User: This site on bacterial elongation factor Ts mixes exposed hydrophobic side chains with charges of both signs. How can a minibinder cover the first while accommodating the second?

Target: MTDIKLLKQIREETQASIVDIKKALEETKDDYKKALEWLKKHGIEKAEKKQDRKTSQGLVESYIHQNGKVGAMVILLCETDFVAKTDEFKKLAHEVAMQVVAMNPKDVAALLKQEYIRDNSLTIEKLVKSVIGKLGENITVKNISRLEI

Starting binder: SRERRELMAPLLERRDMLEREMRVHQMMLAAARRQNAGSAEDIEEEIERLREHQEEVRADIEAVRQ

Predicted starting complex, target first:
Amino acid sequence: MTDIKLLKQIREETQASIVDIKKALEETKDDYKKALEWLKKHGIEKAEKKQDRKTSQGLVESYIHQNGKVGAMVILLCETDFVAKTDEFKKLAHEVAMQVVAMNPKDVAALLKQEYIRDNSLTIEKLVKSVIGKLGENITVKNISRLEI
Amino acid sequence: SRERRELMAPLLERRDMLEREMRVHQMMLAAARRQNAGSAEDIEEEIERLREHQEEVRADIEAVRQ
Repeated sequence: MTDIKLLKQIREETQASIVDIKKALEETKDDYKKALEWLKKHGIEKAEKKQDRKTSQGLVESYIHQNGKVGAMVILLCETDFVAKTDEFKKLAHEVAMQVVAMNPKDVAALLKQEYIRDNSLTIEKLVKSVIGKLGENITVKNISRLEI
Repeated sequence: SRERRELMAPLLERRDMLEREMRVHQMMLAAARRQNAGSAEDIEEEIERLREHQEEVRADIEAVRQ
């Protein structure tokens, strides 16, 4: 039985499934740092396997820049209503809307190829995949819209 | 024990939400089949995906109990 306190700590940091955390600890002989690296890689691999799953739940998110002169809306989809209501999903939707305001991509394909404004080491596509790995459901950006004065 | 309860609560919430979604989809499937609607195949695929999520959350619940 894995130490429940360590398991909870990794769960809070990674949002990985309990089963996956136990597997990571087994594979890395309870090495905390190696387990985190294992889960990161495993999450991306899982996200790539889920890319063809249909997404029919989600939310519409809007962001208006504080000056009131530029705004965006995005449709972010996932597989279940449960994930759509999570804080992590809502945060991703908000970050994508902010990216659209800041970088003015012409469409979703262009958006996905952009470097994320908060972390230039990630494209928006990779940002989305990281959240897919955390939440265990496919996530798609269905549509974006941007308005400015 | 506090840690176990804190891990368990969101899993039980997800389990209950998935059960509600499954019931809605089963009702939607029954209606689609009565009307011979072309949407029945899509609903069946969603039900299978929900079963996969149910199995995942059940495994996590069991893993917390172990």

Reply: The binder starts with two helices lying across the target's Ile4, Ile18 and Phe82 and their charged neighbours. Every structure and outcome here is a model's prediction, with no laboratory measurement behind it. Substitutions are always in the binder, and each design is compared with the template, the best design so far.

User: What does Arg49Glu/Asp60Thr do?

Reply: Predicted affinity is far lower. On helix 2, Arg49 forms a salt bridge with target Glu79, and Asp60 hydrogen-bonds to the backbone of target Ile18 and Val19. Glutamate could repel Glu79, and threonine may fit that backbone poorly, but the variant cannot be placed reliably and neither substitution is isolated.

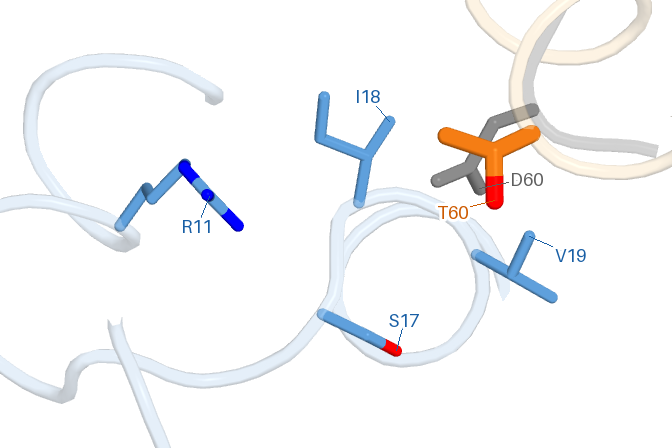
Asp60Thr, old side chain gray and new orange, with target Arg11, Ser17, Ile18 and Val19 in blue. Dashes in these pictures mark polar contacts in a single prediction; only those that persist from model to model count as bonds in the text.

User: And Met17Ala?

Reply: Predicted affinity is essentially unchanged. Alanine touches target Phe82 from helix 1 as methionine does, so the longer side chain seems dispensable.

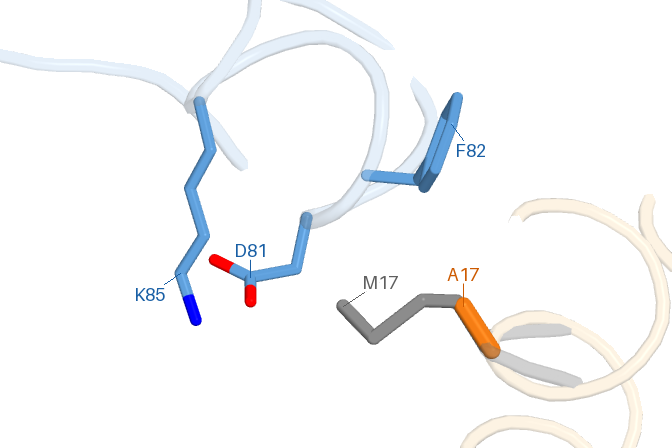
Met17Ala with target Asp81, Phe82 and Lys85.

User: What about Arg4Lys/Leu50Val?

Reply: It underperforms in silico. In the template, Arg4 rests against target Ile4 and Leu50 grazes target Thr80. Both substitutions keep the general chemistry, and without a trustworthy structure for the variant, the loss is unexplained.

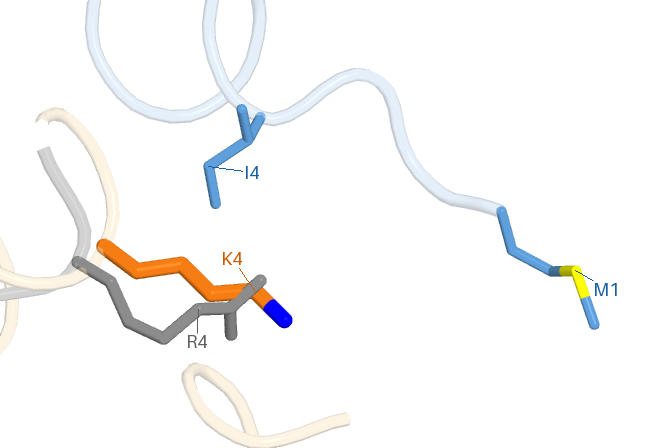
Arg4Lys with target Met1 and Ile4.

User: How does Glu19Arg/Glu45Arg fare?

Reply: It brings a large predicted gain and becomes the template. Position 19, on helix 1, has no consistent target contact before or after. On helix 2, Arg45 replaces a salt bridge to target Lys54 with a pairing of like charges.

Elsewhere, binder Leu18 and Glu21 now meet target Phe82, and binder Glu46 hydrogen-bonds to target Gln57. Binder Arg14, Glu21 and His53 lose polar links to target Glu137, Asp81 and Glu79, respectively. A shifted fit may be responsible, but the substituted residues' own contacts do not explain the gain, and neither can be credited alone.

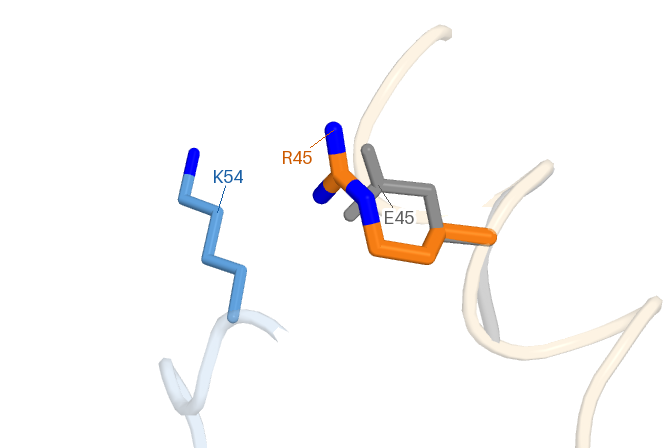
Glu45Arg near target Lys54, with the old binder laid onto the new pose.

User: What happens with Arg45Lys/Asp60Thr?

Reply: The pair is predicted to destabilize the complex severely, and no dependable binding geometry emerges. Lysine preserves the positive charge that sits near target Lys54. Threonine removes a carboxylate that now pairs with target Arg11 as well as the Ile18 and Val19 backbone. Two large losses share Asp60Thr, which casts suspicion on it without isolating it.

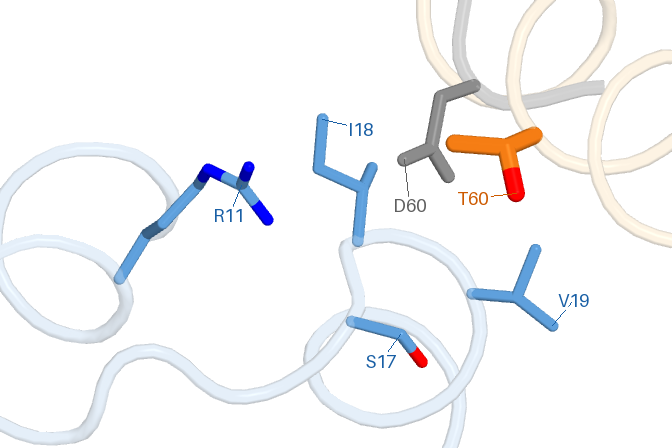
Asp60Thr with target Arg11, Ser17, Ile18 and Val19.

User: And Glu52Met?

Reply: That is a large predicted loss. Methionine still lies against target Arg53 from helix 2, but cannot make glutamate's salt bridge. Binder Glu46 also loses contact with target Gln57 and Thr80, suggesting that the charge pair helps seat this stretch of helix.

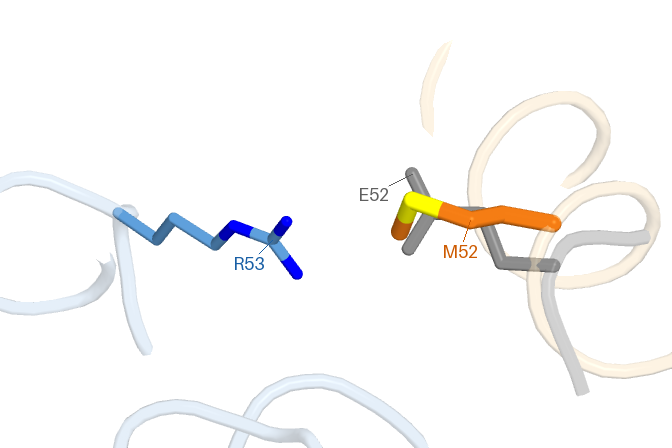
Glu52Met with target Arg53.

User: What does Leu7Glu do?

Reply: It is expected to reduce affinity sharply. The binder's Leu7, on helix 1, nestles among the target's Ile4, Leu7, Lys8 and Arg11. Glutamate keeps Lys8 and forms a salt bridge with Arg11, but gives up both hydrophobic partners, while binder Asp60 loses its own bridge to Arg11. The new charge pair apparently cannot repay those costs.

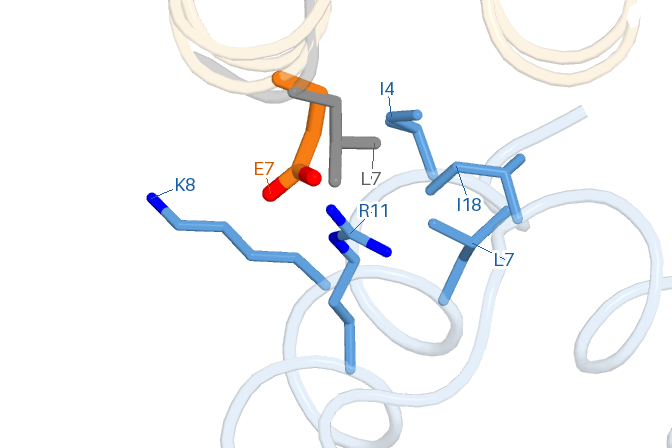
Binder Leu7Glu with target Ile4, Leu7, Lys8, Arg11 and Ile18.

User: How about Glu3Asp/Arg49Lys?

Reply: Predicted affinity is lower. Near the start of helix 1, Asp3 gains a salt bridge with target Lys8 but no longer reaches Lys5. Lys49 retains the bridge to target Glu79 but loses arginine's contact with target Arg53. Binder Glu46 also loses packing, and the bridge from binder Asp60 to target Arg11 disappears. Shorter side chains may loosen the fit, though either substitution could be responsible.

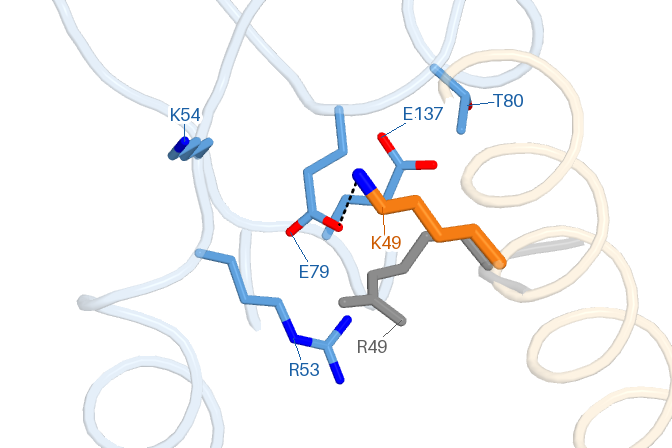
Arg49Lys with target Arg53, Lys54, Glu79, Thr80 and Glu137.

User: And Glu46Gln?

Reply: It outperforms the template in silico and is carried forward. On helix 2, glutamine stays against target Gln57 and Thr80, but its hydrogen bond goes to the backbone of target Asp81 instead of Gln57. Binder His25 and Asp42 gain hydrogen bonds to target Asp81 and Ser56, respectively, although binder Glu21 now approaches the like charge of Asp81. A neutral amide, able to donate as well as accept hydrogen bonds, plausibly suits this acidic neighbourhood better.

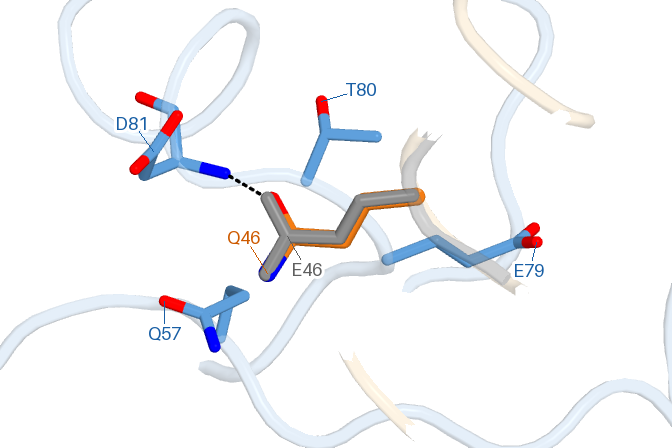
Glu46Gln with target Gln57, Glu79, Thr80 and Asp81.

User: What comes of His25Lys?

Reply: The design is level with the template in silico. On helix 1, a hydrogen bond to target Asp81 becomes a salt bridge, and either seems adequate. His25 stays.

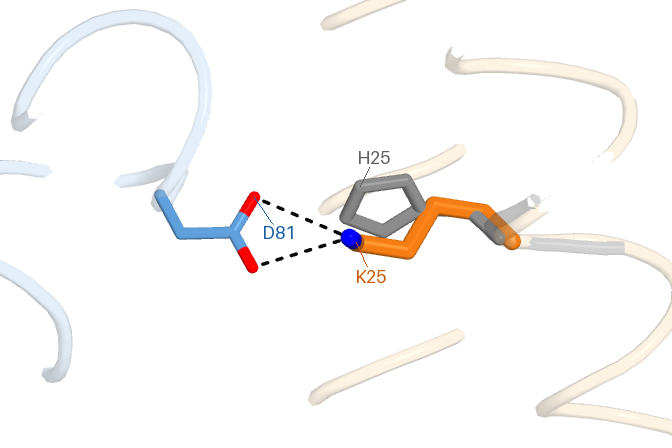
His25Lys with target Asp81.

User: What about Leu7Ile?

Reply: Affinity is expected to hold steady. Isoleucine keeps target Ile4 and Lys8, exchanging the target's Leu7 and Arg11 for Ile18. Set beside the glutamate result, this suggests that hydrophobic character matters more here than exact shape. The template keeps leucine.

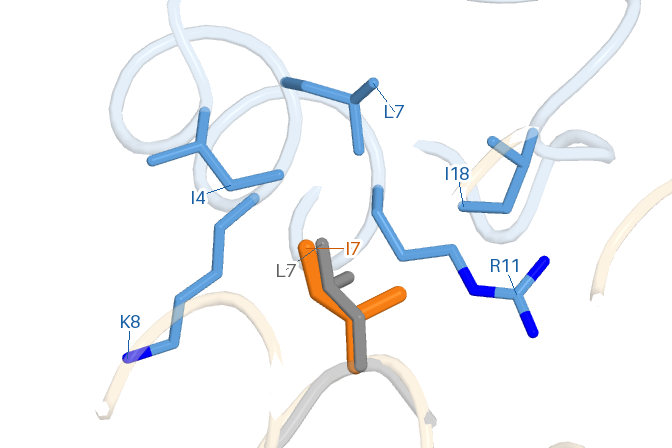
Binder Leu7Ile with target Ile4, Leu7, Lys8, Arg11 and Ile18.

User: And Met17Ala/His25Lys together?

Reply: There is no clear predicted gain or loss. Ala17 sits against target Phe82, which methionine only brushes in this template, and Lys25 again replaces the hydrogen bond to target Asp81 with a salt bridge. Neither is kept.

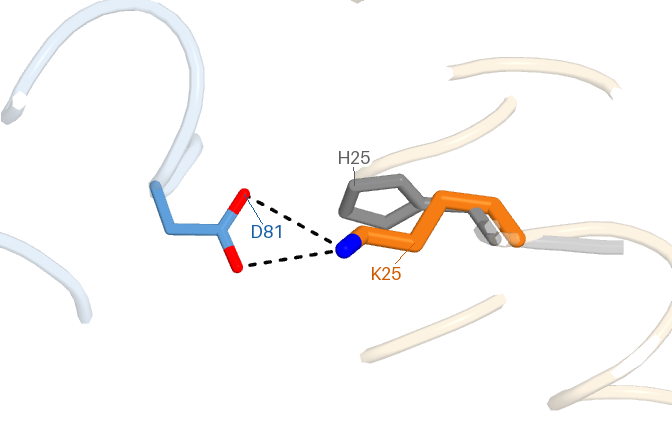
His25Lys beside target Asp81.

User: How does Met17Ala alone do on this template?

Reply: Predicted affinity again stays about the same. Alanine's closer contact with target Phe82 brings no evident benefit, so the paired design probably hides no cancelling effects.

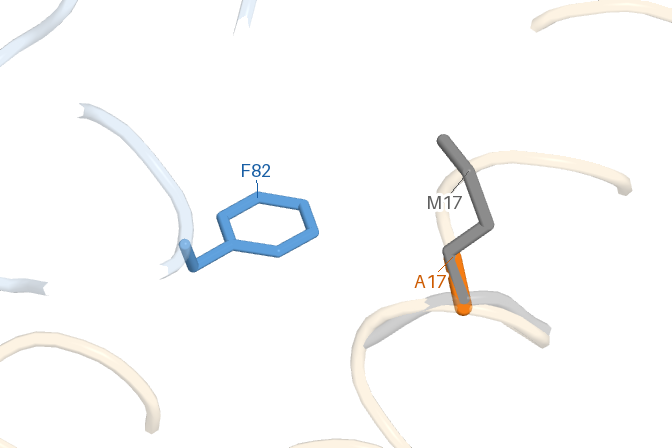
Met17Ala with target Phe82.

User: What does Ile47Val do?

Reply: It matches the template in silico. Neither side chain consistently reaches the target from this helix 2 position, which probably explains why trimming one carbon matters little.

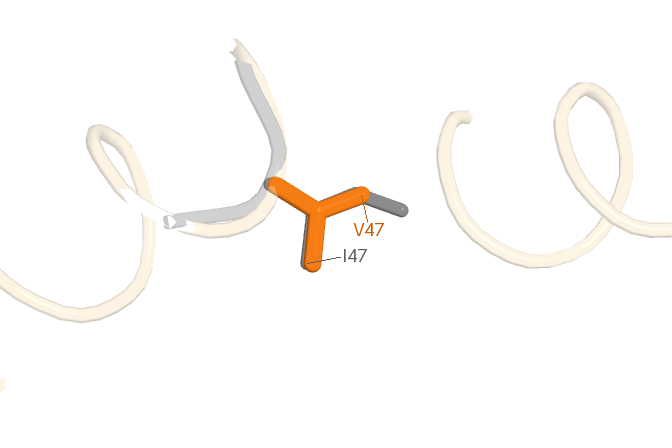
Ile47Val, with no target residue close enough to draw.

User: And Arg4Tyr/Glu6Asp?

Reply: The complex is predicted to be about as stable as before. On helix 1, tyrosine leans on target Ile4, which arginine now only skims, and aspartate preserves glutamate's packing and salt bridge with target Lys8. The pair is tolerated but not adopted.

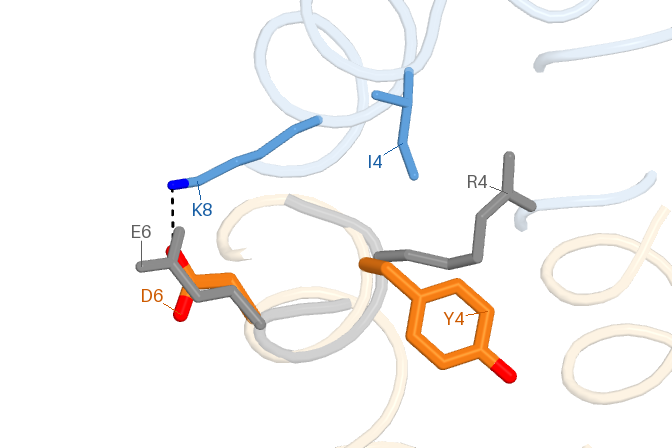
Arg4Tyr/Glu6Asp with target Ile4 and Lys8.

User: How about Met17Ile?

Reply: It is neutral in silico. Isoleucine makes fuller contact with target Phe82, and binder His53 also reaches that ring. With methionine, alanine and isoleucine performing alike, position 17 appears permissive.

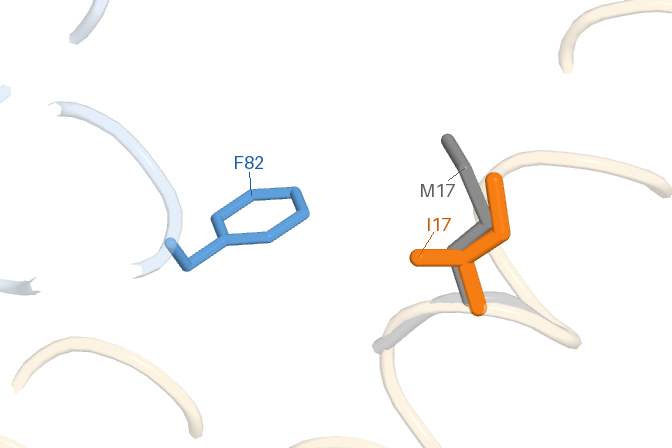
Met17Ile with target Phe82.

User: What happens with Glu52Lys/His53Met?

Reply: Predicted affinity falls steeply. Lys52 puts a positive charge beside target Arg53 in place of a salt bridge. Next along helix 2, His53 touches target Gly136 and hydrogen-bonds to Glu137, whereas methionine turns to target Phe82 and Val83. Binder His25 and Asp42 also lose their hydrogen bonds to target Asp81 and Ser56. The Glu52Met result makes the broken bridge a likely contributor, but the share due to His53Met is unknown.

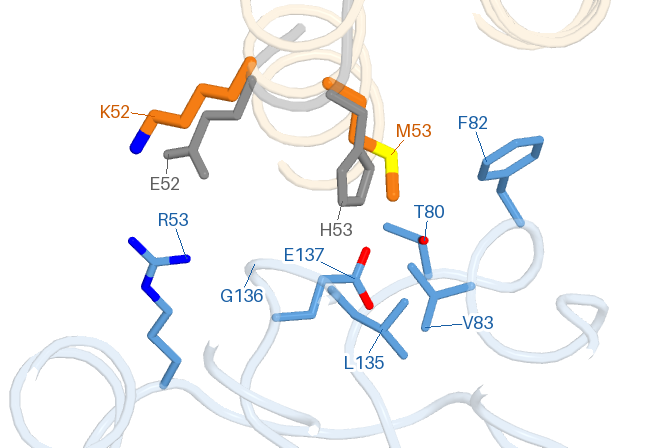
Glu52Lys/His53Met with target residues including Arg53, Phe82, Val83, Gly136 and Glu137.

User: Which design is best overall?

Reply: Glu19Arg/Glu45Arg/Glu46Gln, which has a confidently modelled interface and far higher predicted affinity than the start.

Its sequence is: SRERRELMAPLLERRDMLRREMRVHQMMLAAARRQNAGSAEDIERQIERLREHQEEVRADIEAVRQ

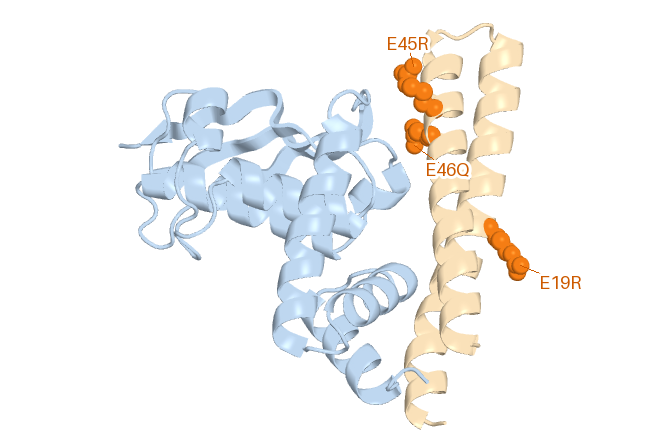
The final complex, target pale blue and binder pale orange, with side chains that differ from the start as orange spheres.

User: So what does this target want from a binder?

Reply: The predictions favor leucine or isoleucine at binder position 7, against the patch around target Ile4, glutamate at 52 to pair with target Arg53, and glutamine over glutamate at 46, beside the backbone of target Asp81. Single substitutions support each of these.

Paired substitutions give less certain support for keeping binder Asp60 against target Arg11 and the Ile18 and Val19 backbone, and binder Arg49 against target Glu79. Arginines at binder positions 19 and 45 are favored together, for unclear reasons. Binder Arg14, Leu18, Glu21 and Leu50 surround target Phe82, though their individual contributions are untested.

Binder positions 17, 25 and 47 tolerate the substitutions tried, as does the Arg4Tyr/Glu6Asp pairing. The predictions argue against an acid at 7, against losing the acid at 52 and probably at 60, and against assuming that an added salt bridge makes a better interface.